User: A phenylalanine on one helix of my target lies against several binder side chains. The target is a Brevundimonas transcriptional regulator with an XRE-family HTH domain.

Target sequence: MLDTDAIRRRISELGLSQAQVAIACGMTQPHLSKILSNAVKPGKKATSALEAWLSGEKATSTVDQLGRLAARLEATTPAKRMHVMQFLATLERLL

Starting minibinder: SRKLTIEELERLQRELAYKLFGPEAAAAIEAEAEAEADEEASEDYLLFRTVMNFSMSIVLEANQ

Co-folded model of the target and the binder:
């Protein structure tokens, strides 16, 4: 059984957001939120990902996320790539 | 100059979603999240989710 209390405690201890944990576990933040509030039962895939995250075995780094982003940008259309690149440029200016 | 807030980032992400999915972006994103649970999410959604995750990771690291 997944221990959602342990997950919430660990999130708090690490100072993370639910969005950050969802990223690390490969799921959306709304899905994680429902799991942590006990509104839905997680399936086998979600349970495994959260248990691995809790044990430290499946952390997704920013470098890993950048690599995945680069691959998807190469595969998409020029127009969509431009929209994403404009978003990233705006983000950079605001940081 | 203050750091970018999570709320400001989410506004920028919503603007990007609008450009990728059009005026029905909120409904499209919700439907695609359900499709992702069933492993049928579109490439456009997967791109957007990847951008969303990366941009959030950058902002959270910058705010540390």
């Amino acid at each position: 059984m997944l221990d959602t209390d342990a997950i919430r405690r660990r999130i708090s201890e690490l100072g993370l957001s639910q969005a950050q944990v969802a990223i690390a576990c490969g799921m959306t933040q709304p899905h994680l939120s429902k799991i942590l509030s006990n509104a839905v039962k997680p399936g086998k895939k979600a349970t495994s990902a959260l248990e691995a995250w809790l044990s430290g075995e499946k952390a997704t780094s920013t470098v890993d996320q950048l690599g995945r982003l680069a691959a998807r940008l190469e595969a998409t259309t020029p127009a969509k790539r431009m929209h994403v690149m404009q978003f990233l440029a705006t983000l950079e200016r605001l940081l | 100059s203050r750091k970018l807030t999570i709320e400001e980032l989410e506004r920028l992400q919503r603007e990007l979603a609008y450009k990728l999915f059009g005026p029905e972006a909120a409904a499209a994103i919700e439907a695609e999240a359900e499709a992702e649970a069933d492993e049928e999410a579109s490439e456009d959604y997967l791109l957007f989710r990847t951008v969303m995750n990366f941009s959030m990771s950058i902002v959270l690291e910058a705010n540390q």

Expert: That is the target's Phe87, which meets binder helices 1 and 3. All structures and binding outcomes here are computed rather than measured. Each design is built on, and compared with, the current lead, meaning the best so far.

User: I'm worried the replacement E36K might wreck binding. Should I be?

Expert: No, predicted binding is about the same. At this helix 2 position, neither glutamate nor lysine holds a steady target contact.

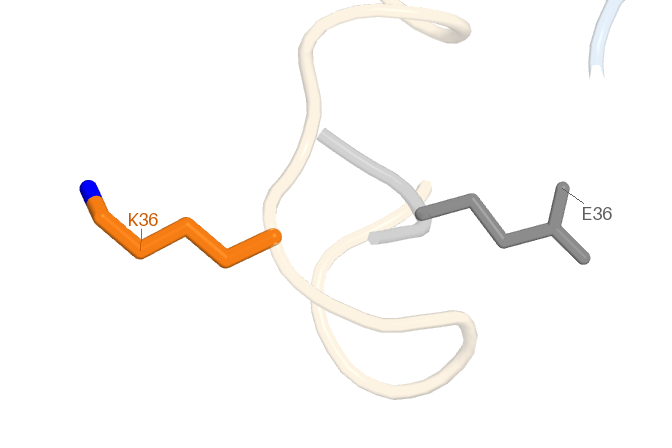
E36K, with the old side chain gray and the new orange; target residues, blue in close-ups, are too distant to appear. Each close-up shows one of several predicted models, with close polar atoms joined by dashes; the description keeps to bonds found in a majority of the models.

User: True or false: L9I, A33L and E39A together would favor binding.

Expert: False; no change is expected. Binder Ile9 sits more fully against target Phe87 and Leu91, and Leu33 reaches target His31, while Ala39 gives up a glancing contact with target Lys45. The starting design remains the current lead.

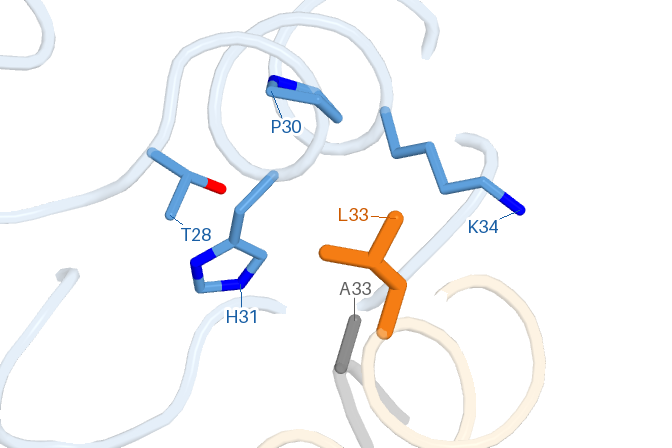
A33L beside target Thr28, Pro30, His31 and Lys34.

User: I'm thinking about L46Q with E61A. Worth it?

Expert: Not for binding; no change is predicted. Binder Gln46 still rests on target Arg72 and adds a hydrogen bond to it, while Ala61 loses one to target Thr62.

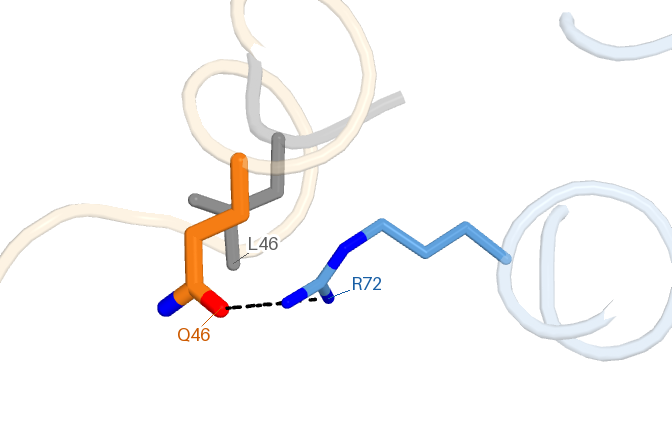
L46Q beside target Arg72.

User: Should I worry about A33Y?

Expert: No, it is predicted to enhance binding, and becomes the current lead. Alanine has no steady contact, whereas tyrosine reaches from helix 2 to target His31, Lys34 and Val40. Its broad ring probably covers surface that the earlier leucine cannot. Binder Asp38 also gains a salt bridge to target Lys45.

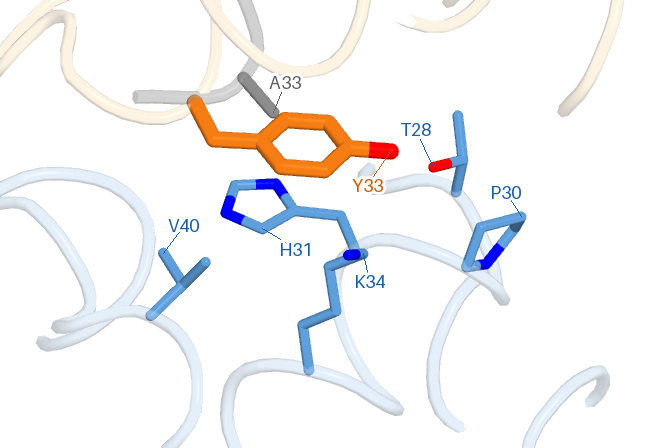
A33Y among target Thr28, Pro30, His31, Lys34 and Val40.

User: True or false: L20I, T50D and I58V would improve on that.

Expert: True, by prediction, and all three carry forward. On helix 3, Thr50 lies against target Arg68 and Leu69; Asp50 instead forms a salt bridge with target Arg72. Binder Ile20 loosens its contact with target Lys80, and position 58 stays marginal.

Elsewhere, binder Asp38 takes over from Glu43 in pairing with that arginine, and binder Tyr33 and Glu36 gain backbone hydrogen bonds to target His31 and Lys45, respectively. The new charge pair plausibly helps, but no replacement is isolated.

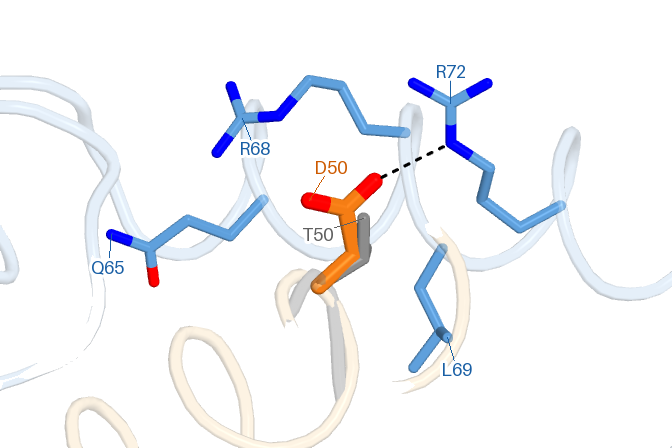
T50D near target Gln65, Arg68, Leu69 and Arg72.

User: Is L4M with L16Y worth making?

Expert: Probably not; predicted binding falls sharply. Binder Met4 keeps target Leu94 but trades Leu95 for Leu91. On helix 1, Leu16 nestles against target His83, Val84 and Phe87, whereas tyrosine meets Gln86 and Phe87 and hydrogen-bonds to Thr90. Either replacement could be responsible.

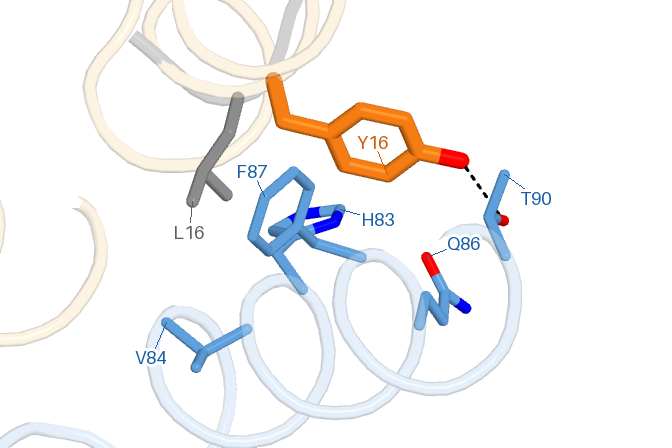
L16Y near target His83, Val84, Gln86, Phe87 and Thr90.

User: Could N53L wreck binding?

Expert: No, it seems to leave modelled binding alone. Leucine on helix 3 settles against target Gly26 and Met27, which asparagine only grazes, but binder Glu36 and Asp38 lose contacts with target Lys45. It is not kept.

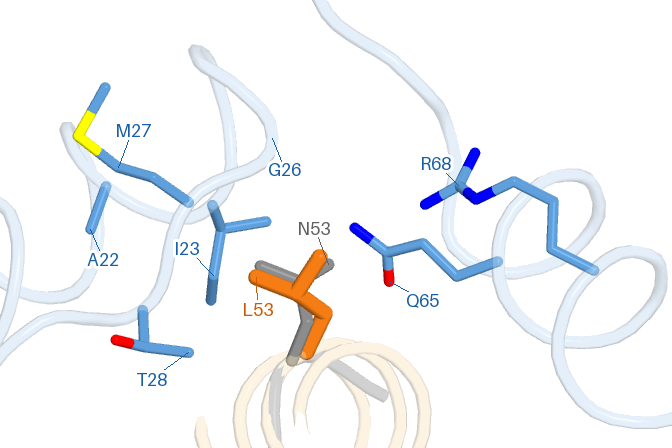
N53L near target Ile23, Gly26, Met27, Gln65 and Arg68.

User: True or false: L16Y alone would favor binding.

Expert: False; it is predicted to disfavor binding strongly. Tyrosine again leaves target His83 and Val84 for Gln86, and binder Leu12 comes away from target Phe87 and Thr90. The ring seems too bulky for the space leucine fills, and the damage occurs without L4M.

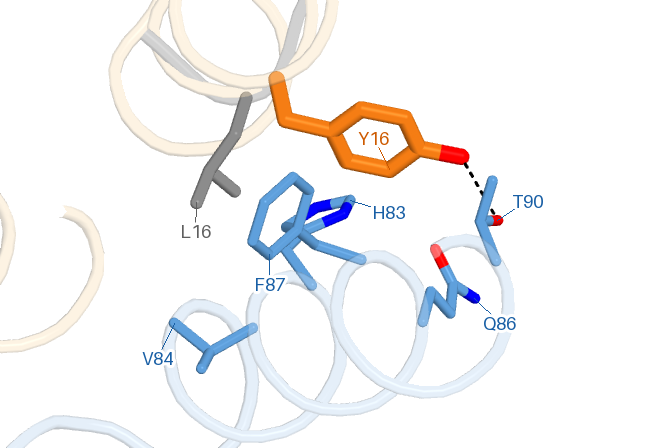
L16Y alone, with target His83, Val84, Gln86, Phe87 and Thr90.

User: I'm considering V51L. Worth it?

Expert: Probably not; binding is predicted to fall. Val51 on helix 3 fits against target Leu69, Val84 and Phe87. Leucine also reaches target Leu88, but other binder residues lose contacts with target Lys45 and Ile23. Extra bulk here may disturb how the binder sits.

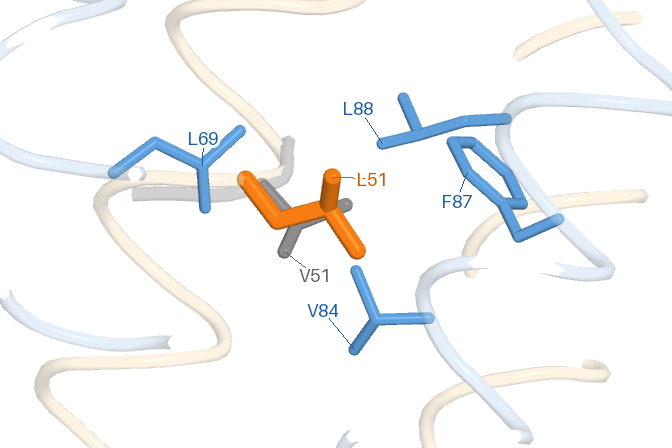
V51L among target Leu69, Val84, Phe87 and Leu88.

User: Should I worry that E61L might hurt?

Expert: No, predicted binding holds steady. A nonpolar contact with target Thr62 replaces glutamate's hydrogen bond. As in the design containing E61A, that bond appears dispensable.

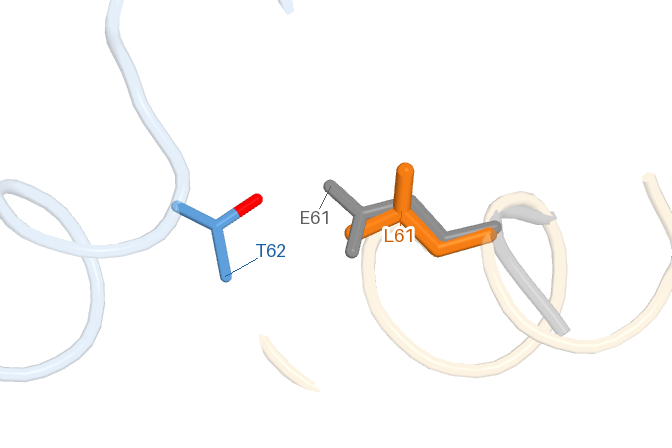
E61L beside target Thr62.

User: True or false: Y45V would favor binding.

Expert: False; computed binding is far worse. Binder Tyr45 only brushes target His31, and valine has no steady contact, so direct contacts hardly explain the drop. The ring may support the binder's own shape, since binder Glu36 and Met52 also lose contacts.

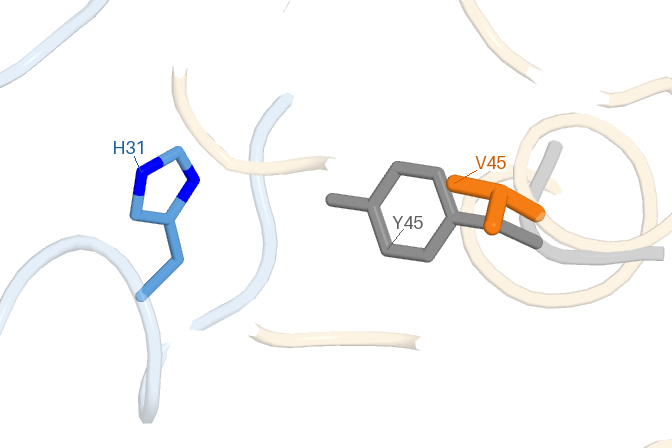
Y45V near target His31.

User: Are E36D, S55Q and E61D worth making together?

Expert: Probably not; a large loss is predicted, and the binder shifts on the target. The shorter Asp36 loses hydrogen bonds to the backbone of target Lys44 and Lys45. Binder Gln55 extends beyond target Phe87 to Leu91, and Asp61 keeps the bond to target Thr62. Binder Glu30 and Tyr33 lose contacts too, but the cause cannot be pinned on one replacement.

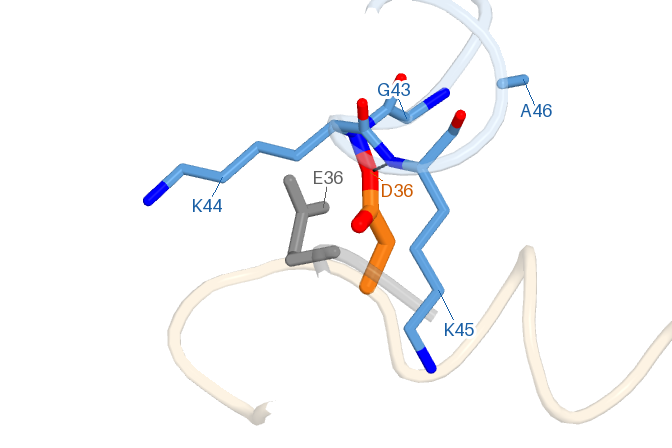
E36D beside target Gly43, Lys44, Lys45 and Ala46.

User: I'm worried about E36R. Should I be?

Expert: Yes, binding is predicted to worsen. Arginine loses those same backbone bonds, and its positive charge may be unwelcome near the target's lysines. The earlier E36K is probably harmless because Glu36 has no steady contacts to lose in the starting design.

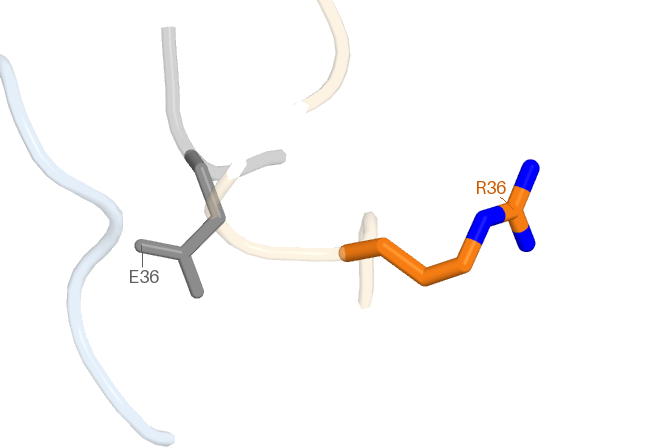
E36R, with no target residue close enough to draw.

User: True or false: L9Y would favor binding.

Expert: False; weaker binding is expected. Binder Leu9 skims target Phe87 and Leu91. Tyrosine leans on the latter, but binder Gln13 loses target Phe87 and Tyr33 loses target Val40. With isoleucine tolerated in an earlier combination, size may be the problem.

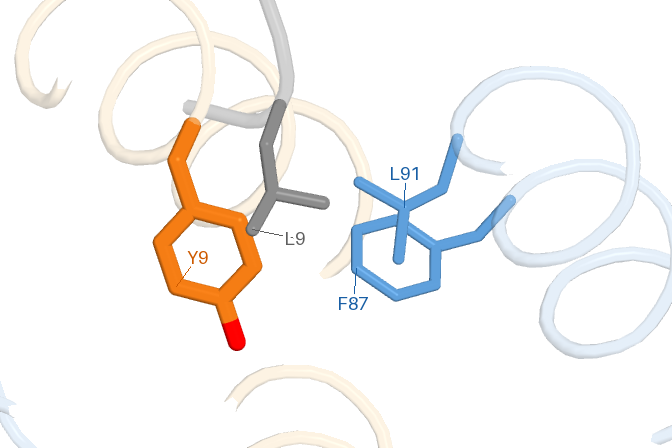
L9Y beside target Phe87 and Leu91.

User: What about Y33A with E61A? Worth it?

Expert: Probably not; predicted binding falls. Binder Ala33 retains target His31 but cannot reach Lys34 or Val40, and Ala61 drops the bond to target Thr62. Since position 61 tolerates change in other designs, the missing ring is the likelier cause.

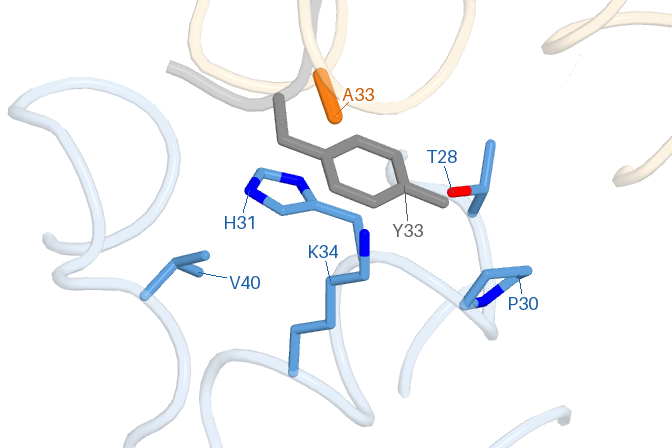
Y33A near target Thr28, Pro30, His31, Lys34 and Val40.

User: Might Y33A with R49E wreck binding?

Expert: Yes, it is predicted to worsen greatly. Binder Ala33 touches only target His31. Binder Glu49 rests on target Thr28 as arginine does, and removes a positive charge near target Lys45 and Arg72. That sounds helpful, yet binder Glu36 and Asp38 lose their bonds around target Lys44 and Lys45. Another acid may unsettle this already acidic part of the binder.

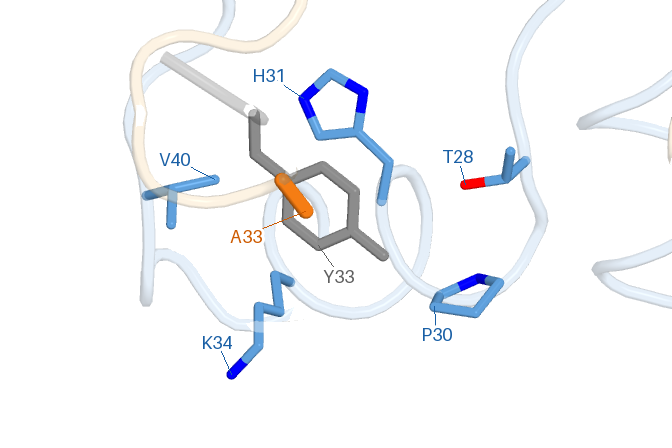
Y33A from this pair, with target Thr28, Pro30, His31, Lys34 and Val40.

User: True or false: R2K with D50S would favor binding.

Expert: False; modelled binding weakens. Binder Lys2 loses only faint contacts with target Leu94 and Leu95. Binder Ser50 touches target Leu69 but gives up the salt bridge to Arg72, probably the costlier change.

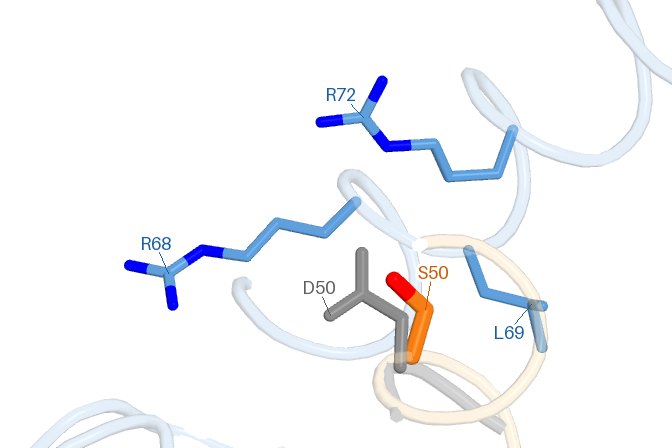
D50S near target Arg68, Leu69 and Arg72.

User: Would E30I with S57A be worthwhile?

Expert: Probably not; a steep fall in binding is predicted. Binder Ile30 cannot keep glutamate's salt bridge to target Lys34. Binder Ala57 touches target Ile23 and Thr62 but lacks the hydroxyl that bonds to Thr62 and Gln65. Either polar loss, or both, could matter.

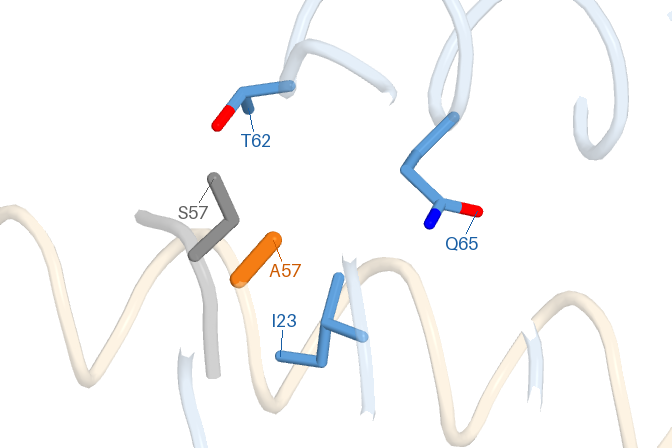
S57A among target Ile23, Thr62 and Gln65.

User: Should I worry about E34Q with M52V?

Expert: No, binding is expected to improve, and both are kept. Binder Gln34 lets go of target Val40, while Val52 keeps target Thr28 but loses Pro30. Binder Glu43 regains its salt bridge to target Arg72, though binder Tyr33 and Glu36 lose backbone hydrogen bonds. These contacts do not readily explain the gain.

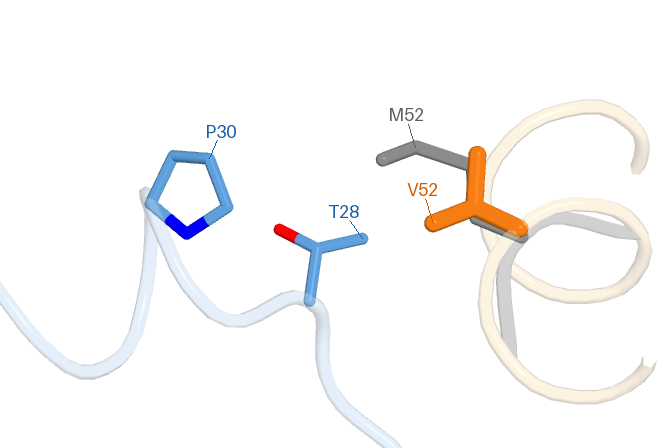
M52V beside target Thr28 and Pro30.

User: Which design is best overall?

Expert: That one, with L20I, A33Y, E34Q, T50D, M52V and I58V. It is predicted to bind far better than the start, with a confidently modelled interface.

Final sequence: SRKLTIEELERLQRELAYKIFGPEAAAAIEAEYQAEADEEASEDYLLFRDVVNFSMSVVLEANQ

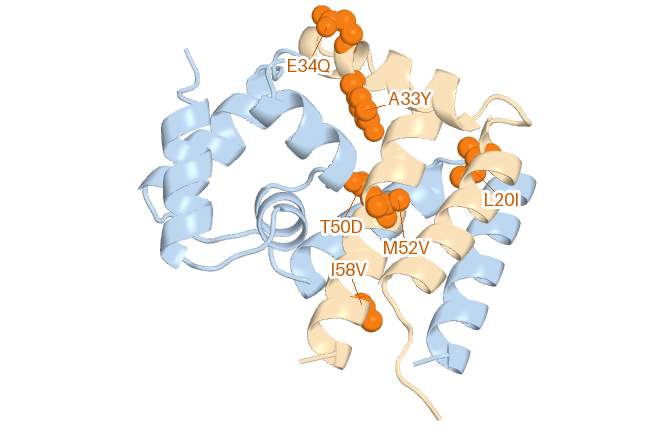
The final complex, with the target pale blue, the binder pale orange and side chains that differ from the start as orange spheres.

User: What does this target want from a binder?

Expert: The predictions favor a closely fitted nonpolar core. Binder Leu12, Leu16 and Val51 surround target Phe87, while binder Leu47 and Phe54 cover the adjoining surface, including target Val84, Leu69 and Leu88.

Around that core, they favor a broad ring at binder position 33 against target His31, Lys34 and Val40. Combined replacements also suggest an acid at 50 for target Arg72, an acid at 30 for target Lys34, and a small hydroxyl at 57 for target Thr62 and Gln65. Binder Gln34 and Val52 are favored as a pair, and positions 53 and 61 tolerate change.

The predictions argue against tyrosine at binder positions 9 or 16, leucine at 51, valine in place of Tyr45, and arginine at 36 once helix 2 engages the target.